Mutating a minibinder against an aspartate carbamoyltransferase regulatory domain

A site built mostly from loops poses a mixed chemical problem: exposed backbone groups and charged side chains need polar partners, while the hydrocarbon surfaces between them need covering. Here such a site lay on the aspartate carbamoyltransferase regulatory subunit C-terminal domain-containing protein from Candidatus Marsarchaeota, facing a helical minibinder of 93 residues. All structures and effects on binding were computed, and none was tested experimentally.

Target sequence: MENVTVVLHTQKIEPVLKLLENSEATIQKKQQEVRITLKQAPNELLLKILLLYEDAKFYVDSEEFTPEFPGVLSGFMNCPNANCVTSQPREPVKPEFVVVRKSPPLLQCSYCGRYVPKEAITPELLTLKRFVPPW

Starting binder: SRARLRRVRRRIAEATRKARADFRAAGLVRELDRLVREGSQAELRRFILAVFDREARRYGGGSEAEQERLRELRTNGMLLLHYRERAEELEAQ

Structure prediction before any mutation:
Amino acid sequence: MENVTVVLHTQKIEPVLKLLENSEATIQKKQQEVRITLKQAPNELLLKILLLYEDAKFYVDSEEFTPEFPGVLSGFMNCPNANCVTSQPREPVKPEFVVVRKSPPLLQCSYCGRYVPKEAITPELLTLKRFVPPW
Amino acid sequence: SRARLRRVRRRIAEATRKARADFRAAGLVRELDRLVREGSQAELRRFILAVFDREARRYGGGSEAEQERLRELRTNGMLLLHYRERAEELEAQ
Repeated sequence: MENVTVVLHTQKIEPVLKLLENSEATIQKKQQEVRITLKQAPNELLLKILLLYEDAKFYVDSEEFTPEFPGVLSGFMNCPNANCVTSQPREPVKPEFVVVRKSPPLLQCSYCGRYVPKEAITPELLTLKRFVPPW
Repeated sequence: SRARLRRVRRRIAEATRKARADFRAAGLVRELDRLVREGSQAELRRFILAVFDREARRYGGGSEAEQERLRELRTNGMLLLHYRERAEELEAQ
């Protein structure tokens, strides 16, 4: 279990605070940057931060790294297509995206085929809605 | 539970019926039917994803009708995979 340090070059951190609600995080605000120390940082959390802050830097033991996108992201982000089956409250189906391109990120919904470029990804999309099976 | 498994199996049948309509080609429909009946989850997934890939390459720049067919094909194929996996999980319990 290793701490991860995230450095953001902005004071506008409200989007990332939502992502950190269930994480042990220490936040240090400086004049030109915000440093976030995460006690446990699953790769998916780091990927969400990278999607919201393209110039985010990540460190373990003072060594910089870039979190890696997998080929498929399941239960990671809501589909922005309101007509997608995964956007319907009656269907007990988790969203799934194929990572079509890692740099810059381009996602494609496995269900409806919608392409989602990084610029279309919002903090709201990265916050999964609570799912209750209809049965 | 038995009731949950019955509902999931109904969802499999519905998704299969819709996927058959989306595939159009008799050879693809026959292979789909065979794999649903007797294929492993891995075999079925590979087949369905291969059909997605081929159809997207052939029709991805096509008319609105072809784009809607591609969307339906993806949706129904992925729903079939999802509910079949769910049924396997319930049977293992």

On binder helix 4, Arg74, Thr75, Met78 and Leu79 together covered target Val85, Ser110, Tyr111 and Gly113, while His82 and Tyr83 met the target loop from Glu91 to Val93. On binder helix 1, Arg4 and Arg7 lay against target Trp135, and Arg11 formed a salt bridge with target Glu91. Each variant was made from the best design so far, the incumbent, and compared with it.

1. Scored T75V. Predicted verdict: loss. Binder Thr75 had rested on target Val85 and hydrogen-bonded to the backbone of target Tyr111 through both its own backbone and its side chain. Valine is similar in size but has a methyl in place of the hydroxyl. The variant could not be placed reliably, suggesting that the hydroxyl helped seat the helix.

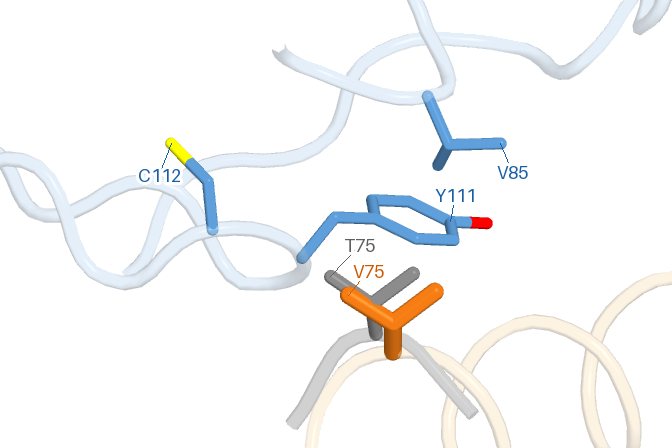
T75V beside target Val85, Tyr111 and Cys112, with the old side chain gray, the new one orange and target residues blue. Throughout, dashed lines are the polar contacts of just the one model drawn; the description keeps to bonds found in a majority of the models.

2. Following R7E/R11K/L79A, the complex was predicted to be far less stable. No dependable binding geometry emerged. The mutations reversed a charge beside target Trp135, altered the partner of target Glu91 and removed most of the leucine covering target Val85 and Tyr111. Their effects could not be separated.

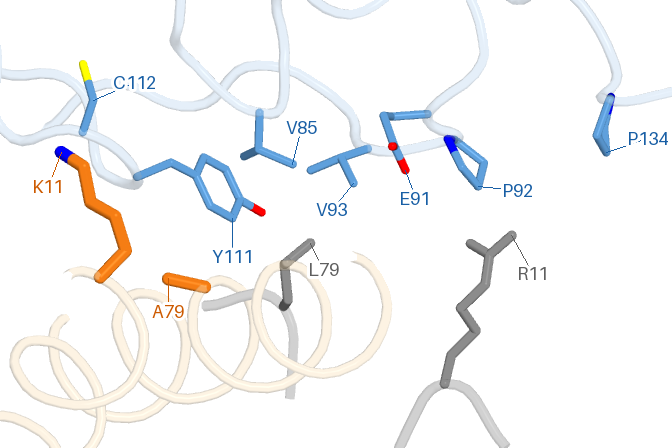
L79A and R11K with target Val85, Glu91, Pro92 and Tyr111.

3. As a variant of the incumbent, F52M/H82D was a weaker predicted binder. Binder position 52 only grazed target Ser110 with either residue. Binder Asp82 still touched target Val93 but lost the histidine's hydrogen bond to the target Pro92 backbone, plausibly because a carboxylate cannot donate to a carbonyl. New contacts, including a bond from binder Arg86 to that backbone, apparently did not compensate.

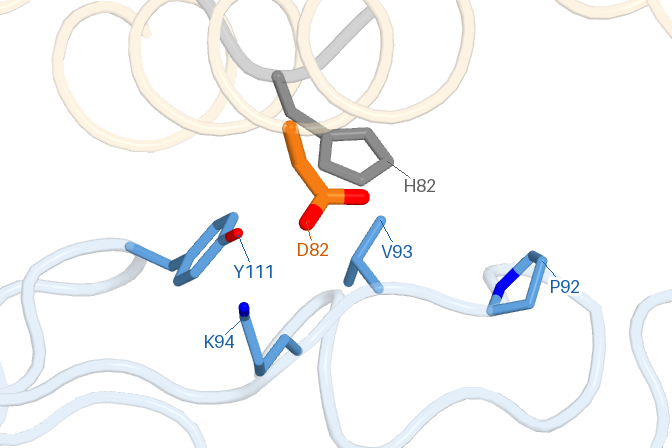
H82D with target Pro92, Val93, Lys94 and Tyr111.

4. With R11I, binding was expected to be poorer. Isoleucine, short and uncharged, gave up the salt bridge to target Glu91 and found no lasting contact in its place. Binder Arg74 also left target Gly113. Losing the long, basic side chain was the likely cause.

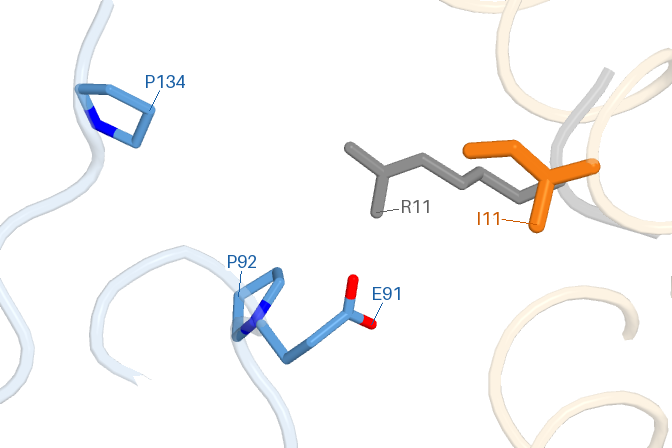
R11I with target Glu91, Pro92 and Pro134.

5. For R71S, the computed consequence was improved binding. Binder Arg71 had only brushed target Tyr111 and Cys112, whereas serine hydrogen-bonded to the backbone of that cysteine. A small hydroxyl side chain probably suited this close approach better than a long, flexible one. R71S was carried forward.

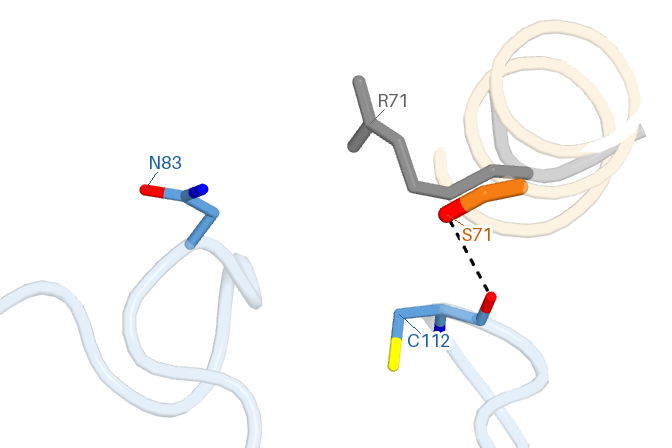
R71S with target Asn83 and Cys112.

6. The binder bearing R11A/R74S/M78I fell far below the incumbent in predicted binding. In that incumbent, Arg11 only skimmed the target, but Arg74 and Met78 both lay against target Ser110 and Tyr111, with Arg74 also bonding to the serine's backbone. The variant had no trustworthy placement, perhaps because shortening one side chain and branching its neighbor disrupted this shared patch.

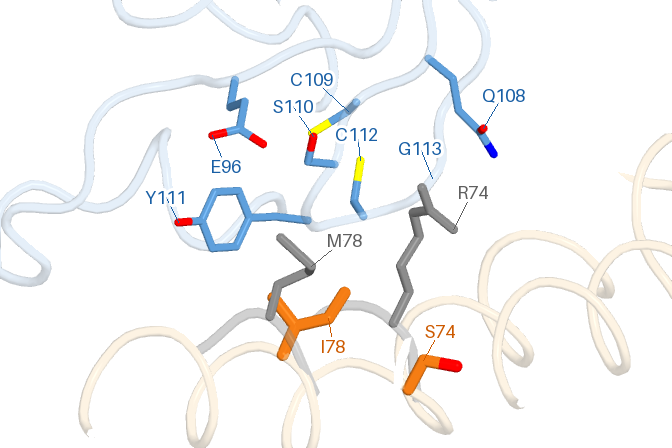
R74S and M78I overlaid on the earlier pose, near target Glu96, Ser110 and Tyr111.

7. Scored M78W. Predicted verdict: a large loss. Flexible methionine had fitted against target Ser110 and Tyr111, but with tryptophan the binder found no convincing position. The rigid indole was probably too bulky for the space.

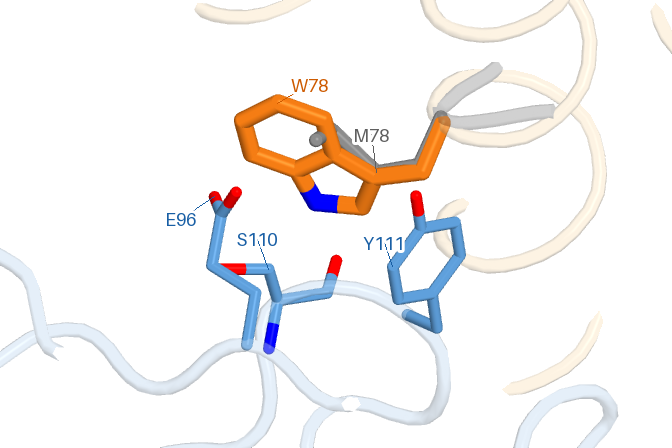
M78W overlaid on the earlier pose, near target Glu96, Ser110 and Tyr111.

8. Following A3E/M78H, the modeled complex was less stable. Binder position 3 made no persistent contact either way. Binder His78 kept the packing against target Ser110 and Tyr111 and added a hydrogen bond to the serine's backbone, while binder His82 regained its bond to target Pro92. These contacts did not explain the loss, although burying a more polar side chain may have carried a cost.

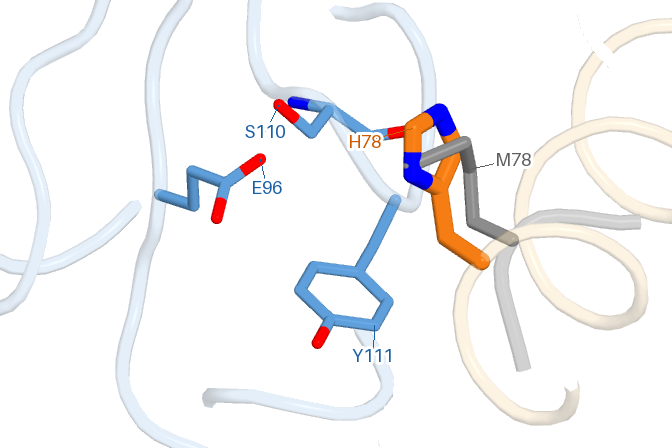
M78H with target Glu96, Ser110 and Tyr111.

9. As a variant of the incumbent, R11Y/S71L/R74I was a far weaker predicted binder. Its docking was uncertain. Leucine and isoleucine could not supply the side-chain hydrogen bonds that binder Ser71 and Arg74 had made to the target backbone at Cys112 and Ser110. That was a plausible cause, though the new tyrosine may have contributed.

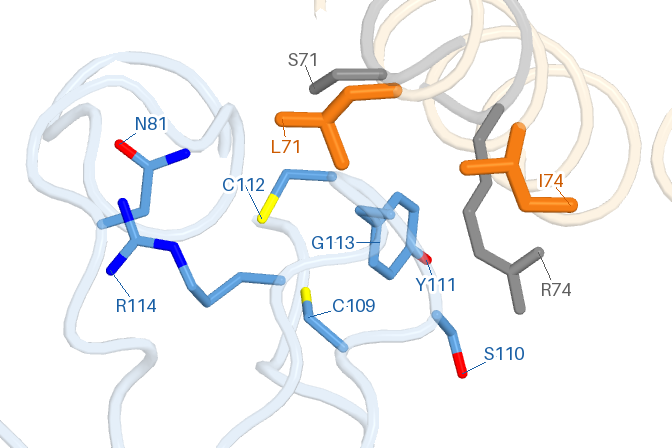
R74I and S71L overlaid on the earlier pose, near target Ser110, Tyr111 and Cys112.

10. With R74L/T75W, binding was expected to be much poorer. The binder moved to a different pose, with both new side chains against target Tyr115. The old residues' hydrogen bonds to the backbone of target Ser110 and Tyr111 were gone, and hydrophobic contact elsewhere seemed a poor substitute.

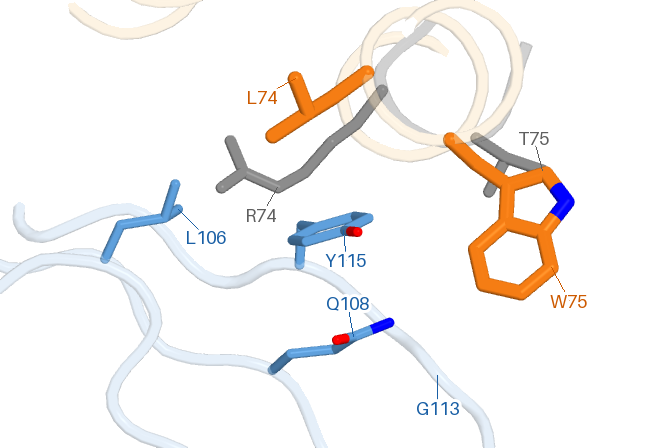
R74L and T75W near target Leu106, Gln108 and Tyr115, with the old binder overlaid on the new pose.

11. For R11K/I48A, the computed consequence was improved binding. Binder Lys11 formed a salt bridge with target Glu91, which the incumbent's arginine had only grazed. Binder position 48, on helix 3, had no regular target contact before or after. The charge pair was the visible explanation, but an indirect effect of the alanine remained possible. Both mutations were kept.

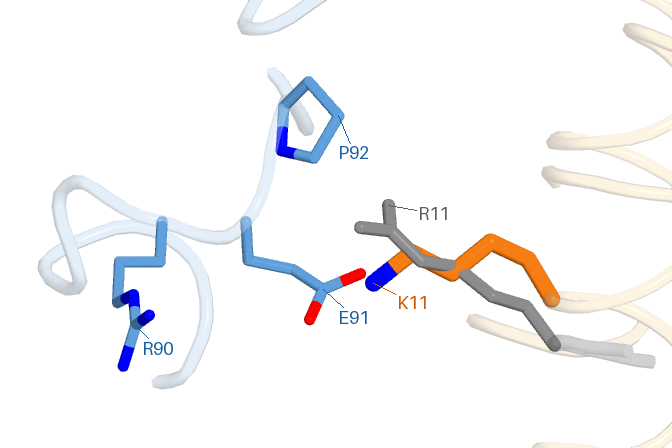
R11K with target Arg90, Glu91 and Pro92.

12. The binder bearing R74L/L79F was predicted to underperform the incumbent by a wide margin. No reliable arrangement was found. Binder Arg74 had been bonding to the backbone of target Cys109 and Ser110, which leucine's side chain cannot do. Phenylalanine may also have crowded target Val85 and Tyr111, where binder Leu79 had fitted.

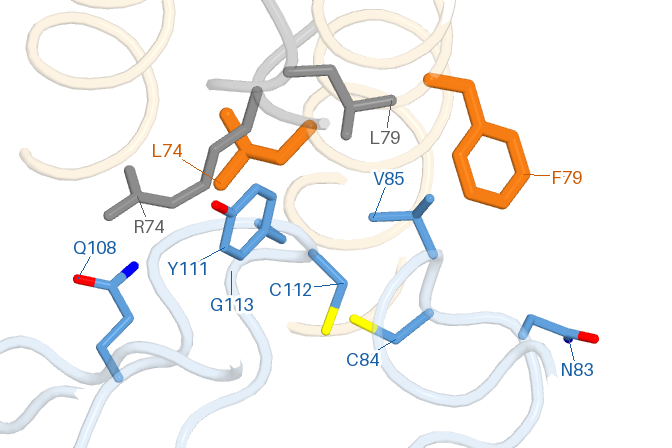
R74L and L79F with target Val85, Gln108 and Tyr111.

13. Scored R4I/R74F/R86Y. Predicted verdict: a large loss. The binding geometry was left unresolved. Of the replaced binder arginines, only Arg74 had been in sustained contact with the target, so exchanging its hydrogen-bond donors for an aromatic ring was the leading suspect, though it was not isolated.

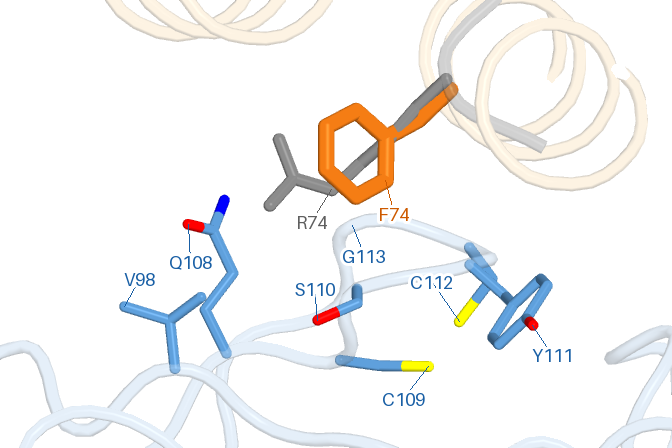
R74F with target Cys109, Ser110 and Tyr111.

14. Following R4A/K11R/R86L, the complex was predicted to be more stable. Binder Ala4 and Val8 both gained contact with target Trp135, as though the smaller residue let helix 1 approach the indole. The restored Arg11 traded lysine's salt bridge for a hydrogen bond to the target Arg90 backbone and packing against target Pro92. Binder position 86 still made no lasting contact. No single mutation could be credited, and all three were carried forward.

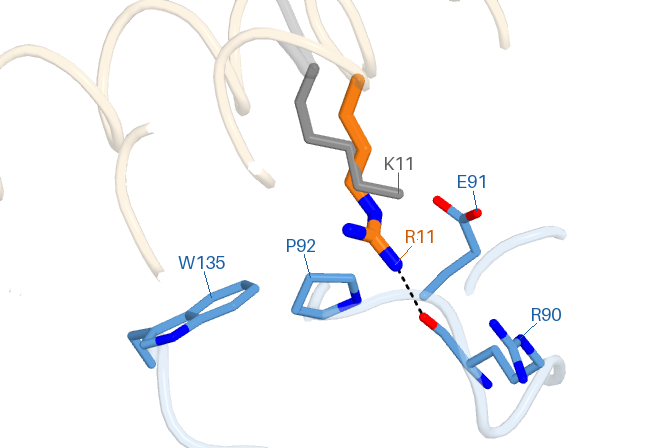
K11R with target Arg90, Glu91, Pro92 and Trp135.

15. As a variant of the incumbent, A65E/T75D/H82R was a far weaker predicted binder. It lacked a credible docking position. Binder position 65 had been outside the interface, making the other mutations likelier causes. Aspartate would put a charge where threonine had met target Val85 and Tyr111, and arginine may have been too long for histidine's place at target Pro92 and Val93.

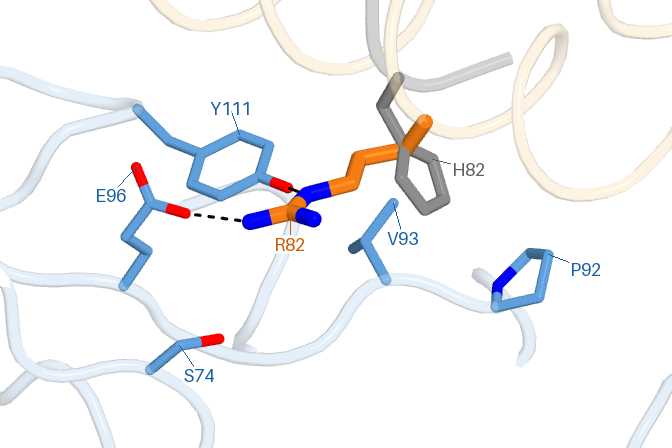
H82R with target Pro92, Val93 and Glu96.

16. With R11N/R74N/L86I, binding was expected to be much poorer. No well-defined complex resulted. Asparagine is polar but short and neutral, so it probably could not reproduce the reach of binder Arg11 to target Arg90 and Pro92, or of binder Arg74 to target Ser110 and Tyr111. Binder Leu86 had no stable contact to lose.

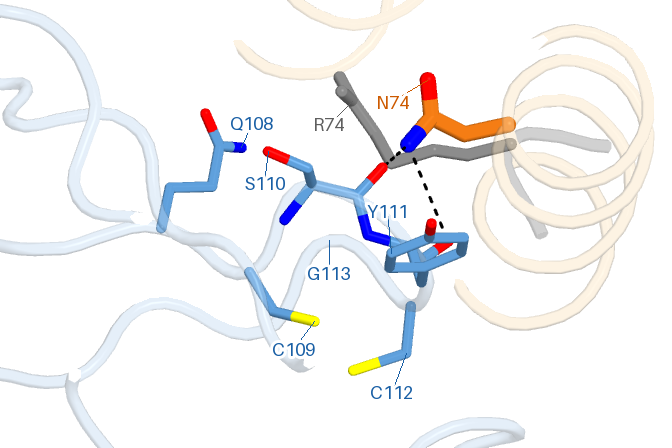
R74N with target Cys109, Ser110 and Tyr111.

17. For R7N/T75D/L79A, the computed consequence was sharply worse binding. The variant could not be positioned with any certainty. Binder Thr75 and Leu79 had jointly covered target Val85, and binder Arg7 had lain against target Trp135. Adding charge while removing hydrocarbon probably suited the valine poorly, although none of these mutations was tried alone.

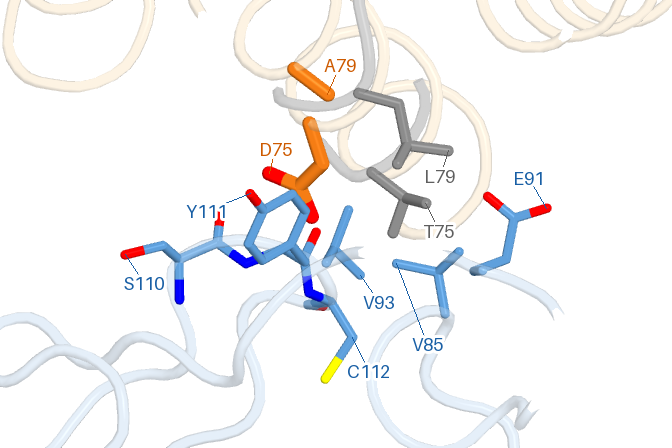
T75D and L79A overlaid on the earlier pose, near target Val85 and Tyr111.

18. The binder bearing R74K underperformed the incumbent in predicted binding. Lysine kept the charge and the packing against target Ser110 and Tyr111, and also touched target Gly113, so the contacts did not explain the loss. Arginine's flat guanidinium may have matched this loop better, having bonded to its backbone in some earlier incumbents.

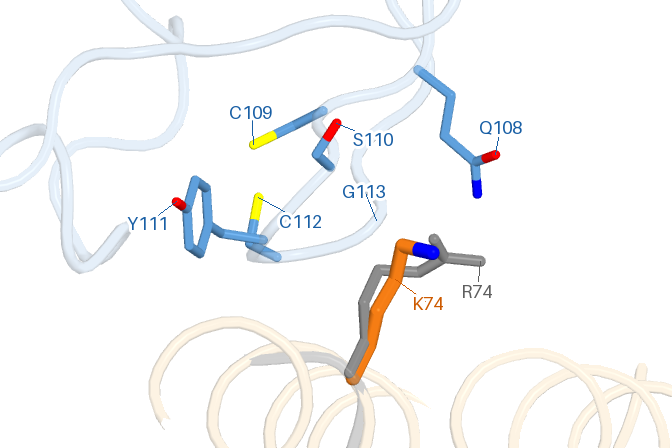
R74K with target Ser110, Tyr111 and Gly113.

19. Scored R7M/H82L/Y83K. Predicted verdict: a large loss. No dependable placement remained. Binder His82 and Tyr83 had hydrogen-bonded to the target Pro92 backbone and to target Glu91, respectively, while packing along the same loop. Removing both rings probably loosened that grip, and the mutation beside target Trp135 may have added to the effect.

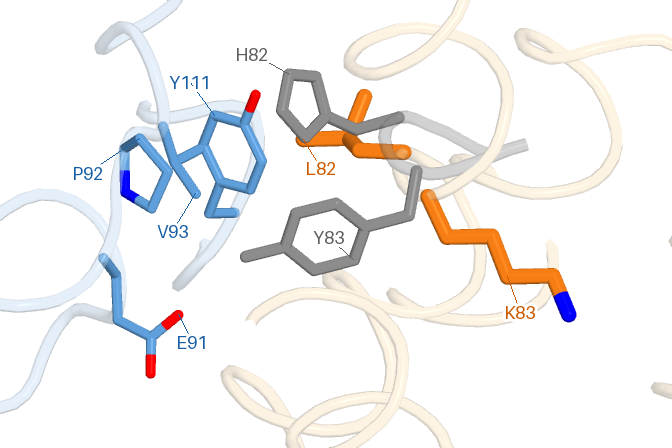
H82L and Y83K with target Glu91, Pro92 and Val93.

The best design was variant 14, whose predicted binding was far better than that of the start and whose interface was modeled with confidence. It carried R4A/I48A/R71S/R86L, position 11 having returned to arginine.

Final binder: SRAALRRVRRRIAEATRKARADFRAAGLVRELDRLVREGSQAELRRFALAVFDREARRYGGGSEAEQERLSELRTNGMLLLHYRELAEELEAQ

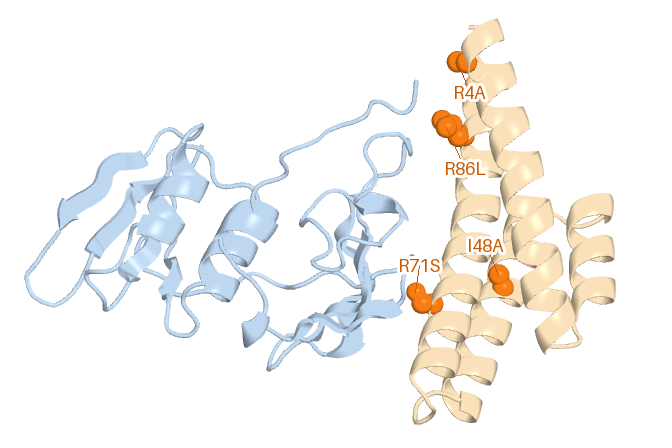
The final complex, with the target pale blue, the binder pale orange and side chains that differ from the start as orange spheres.

The predictions favored a binder whose helix 4 met the target backbone with closely fitted polar groups: Ser71 at target Cys112, Thr75 at target Tyr111 and His82 at target Pro92. Between these, they favored binder Arg74 and a flexible, nonpolar Met78 over target Ser110 and Tyr111, with binder Leu79 covering target Val85. Binder Tyr83 extended the interface to target Glu91, although the evidence for binder positions 79, 82 and 83 came only from combined mutations. On helix 1, the preferred design offered a long, basic residue at position 11, with Ala4, Arg7 and Val8 around target Trp135. The predictions argued against replacing binder Arg74, even with lysine, removing the hydroxyl at 75, putting a bulky or polar ring at 78, or trading the interface's hydrogen-bond donors for hydrophobic or acidic side chains.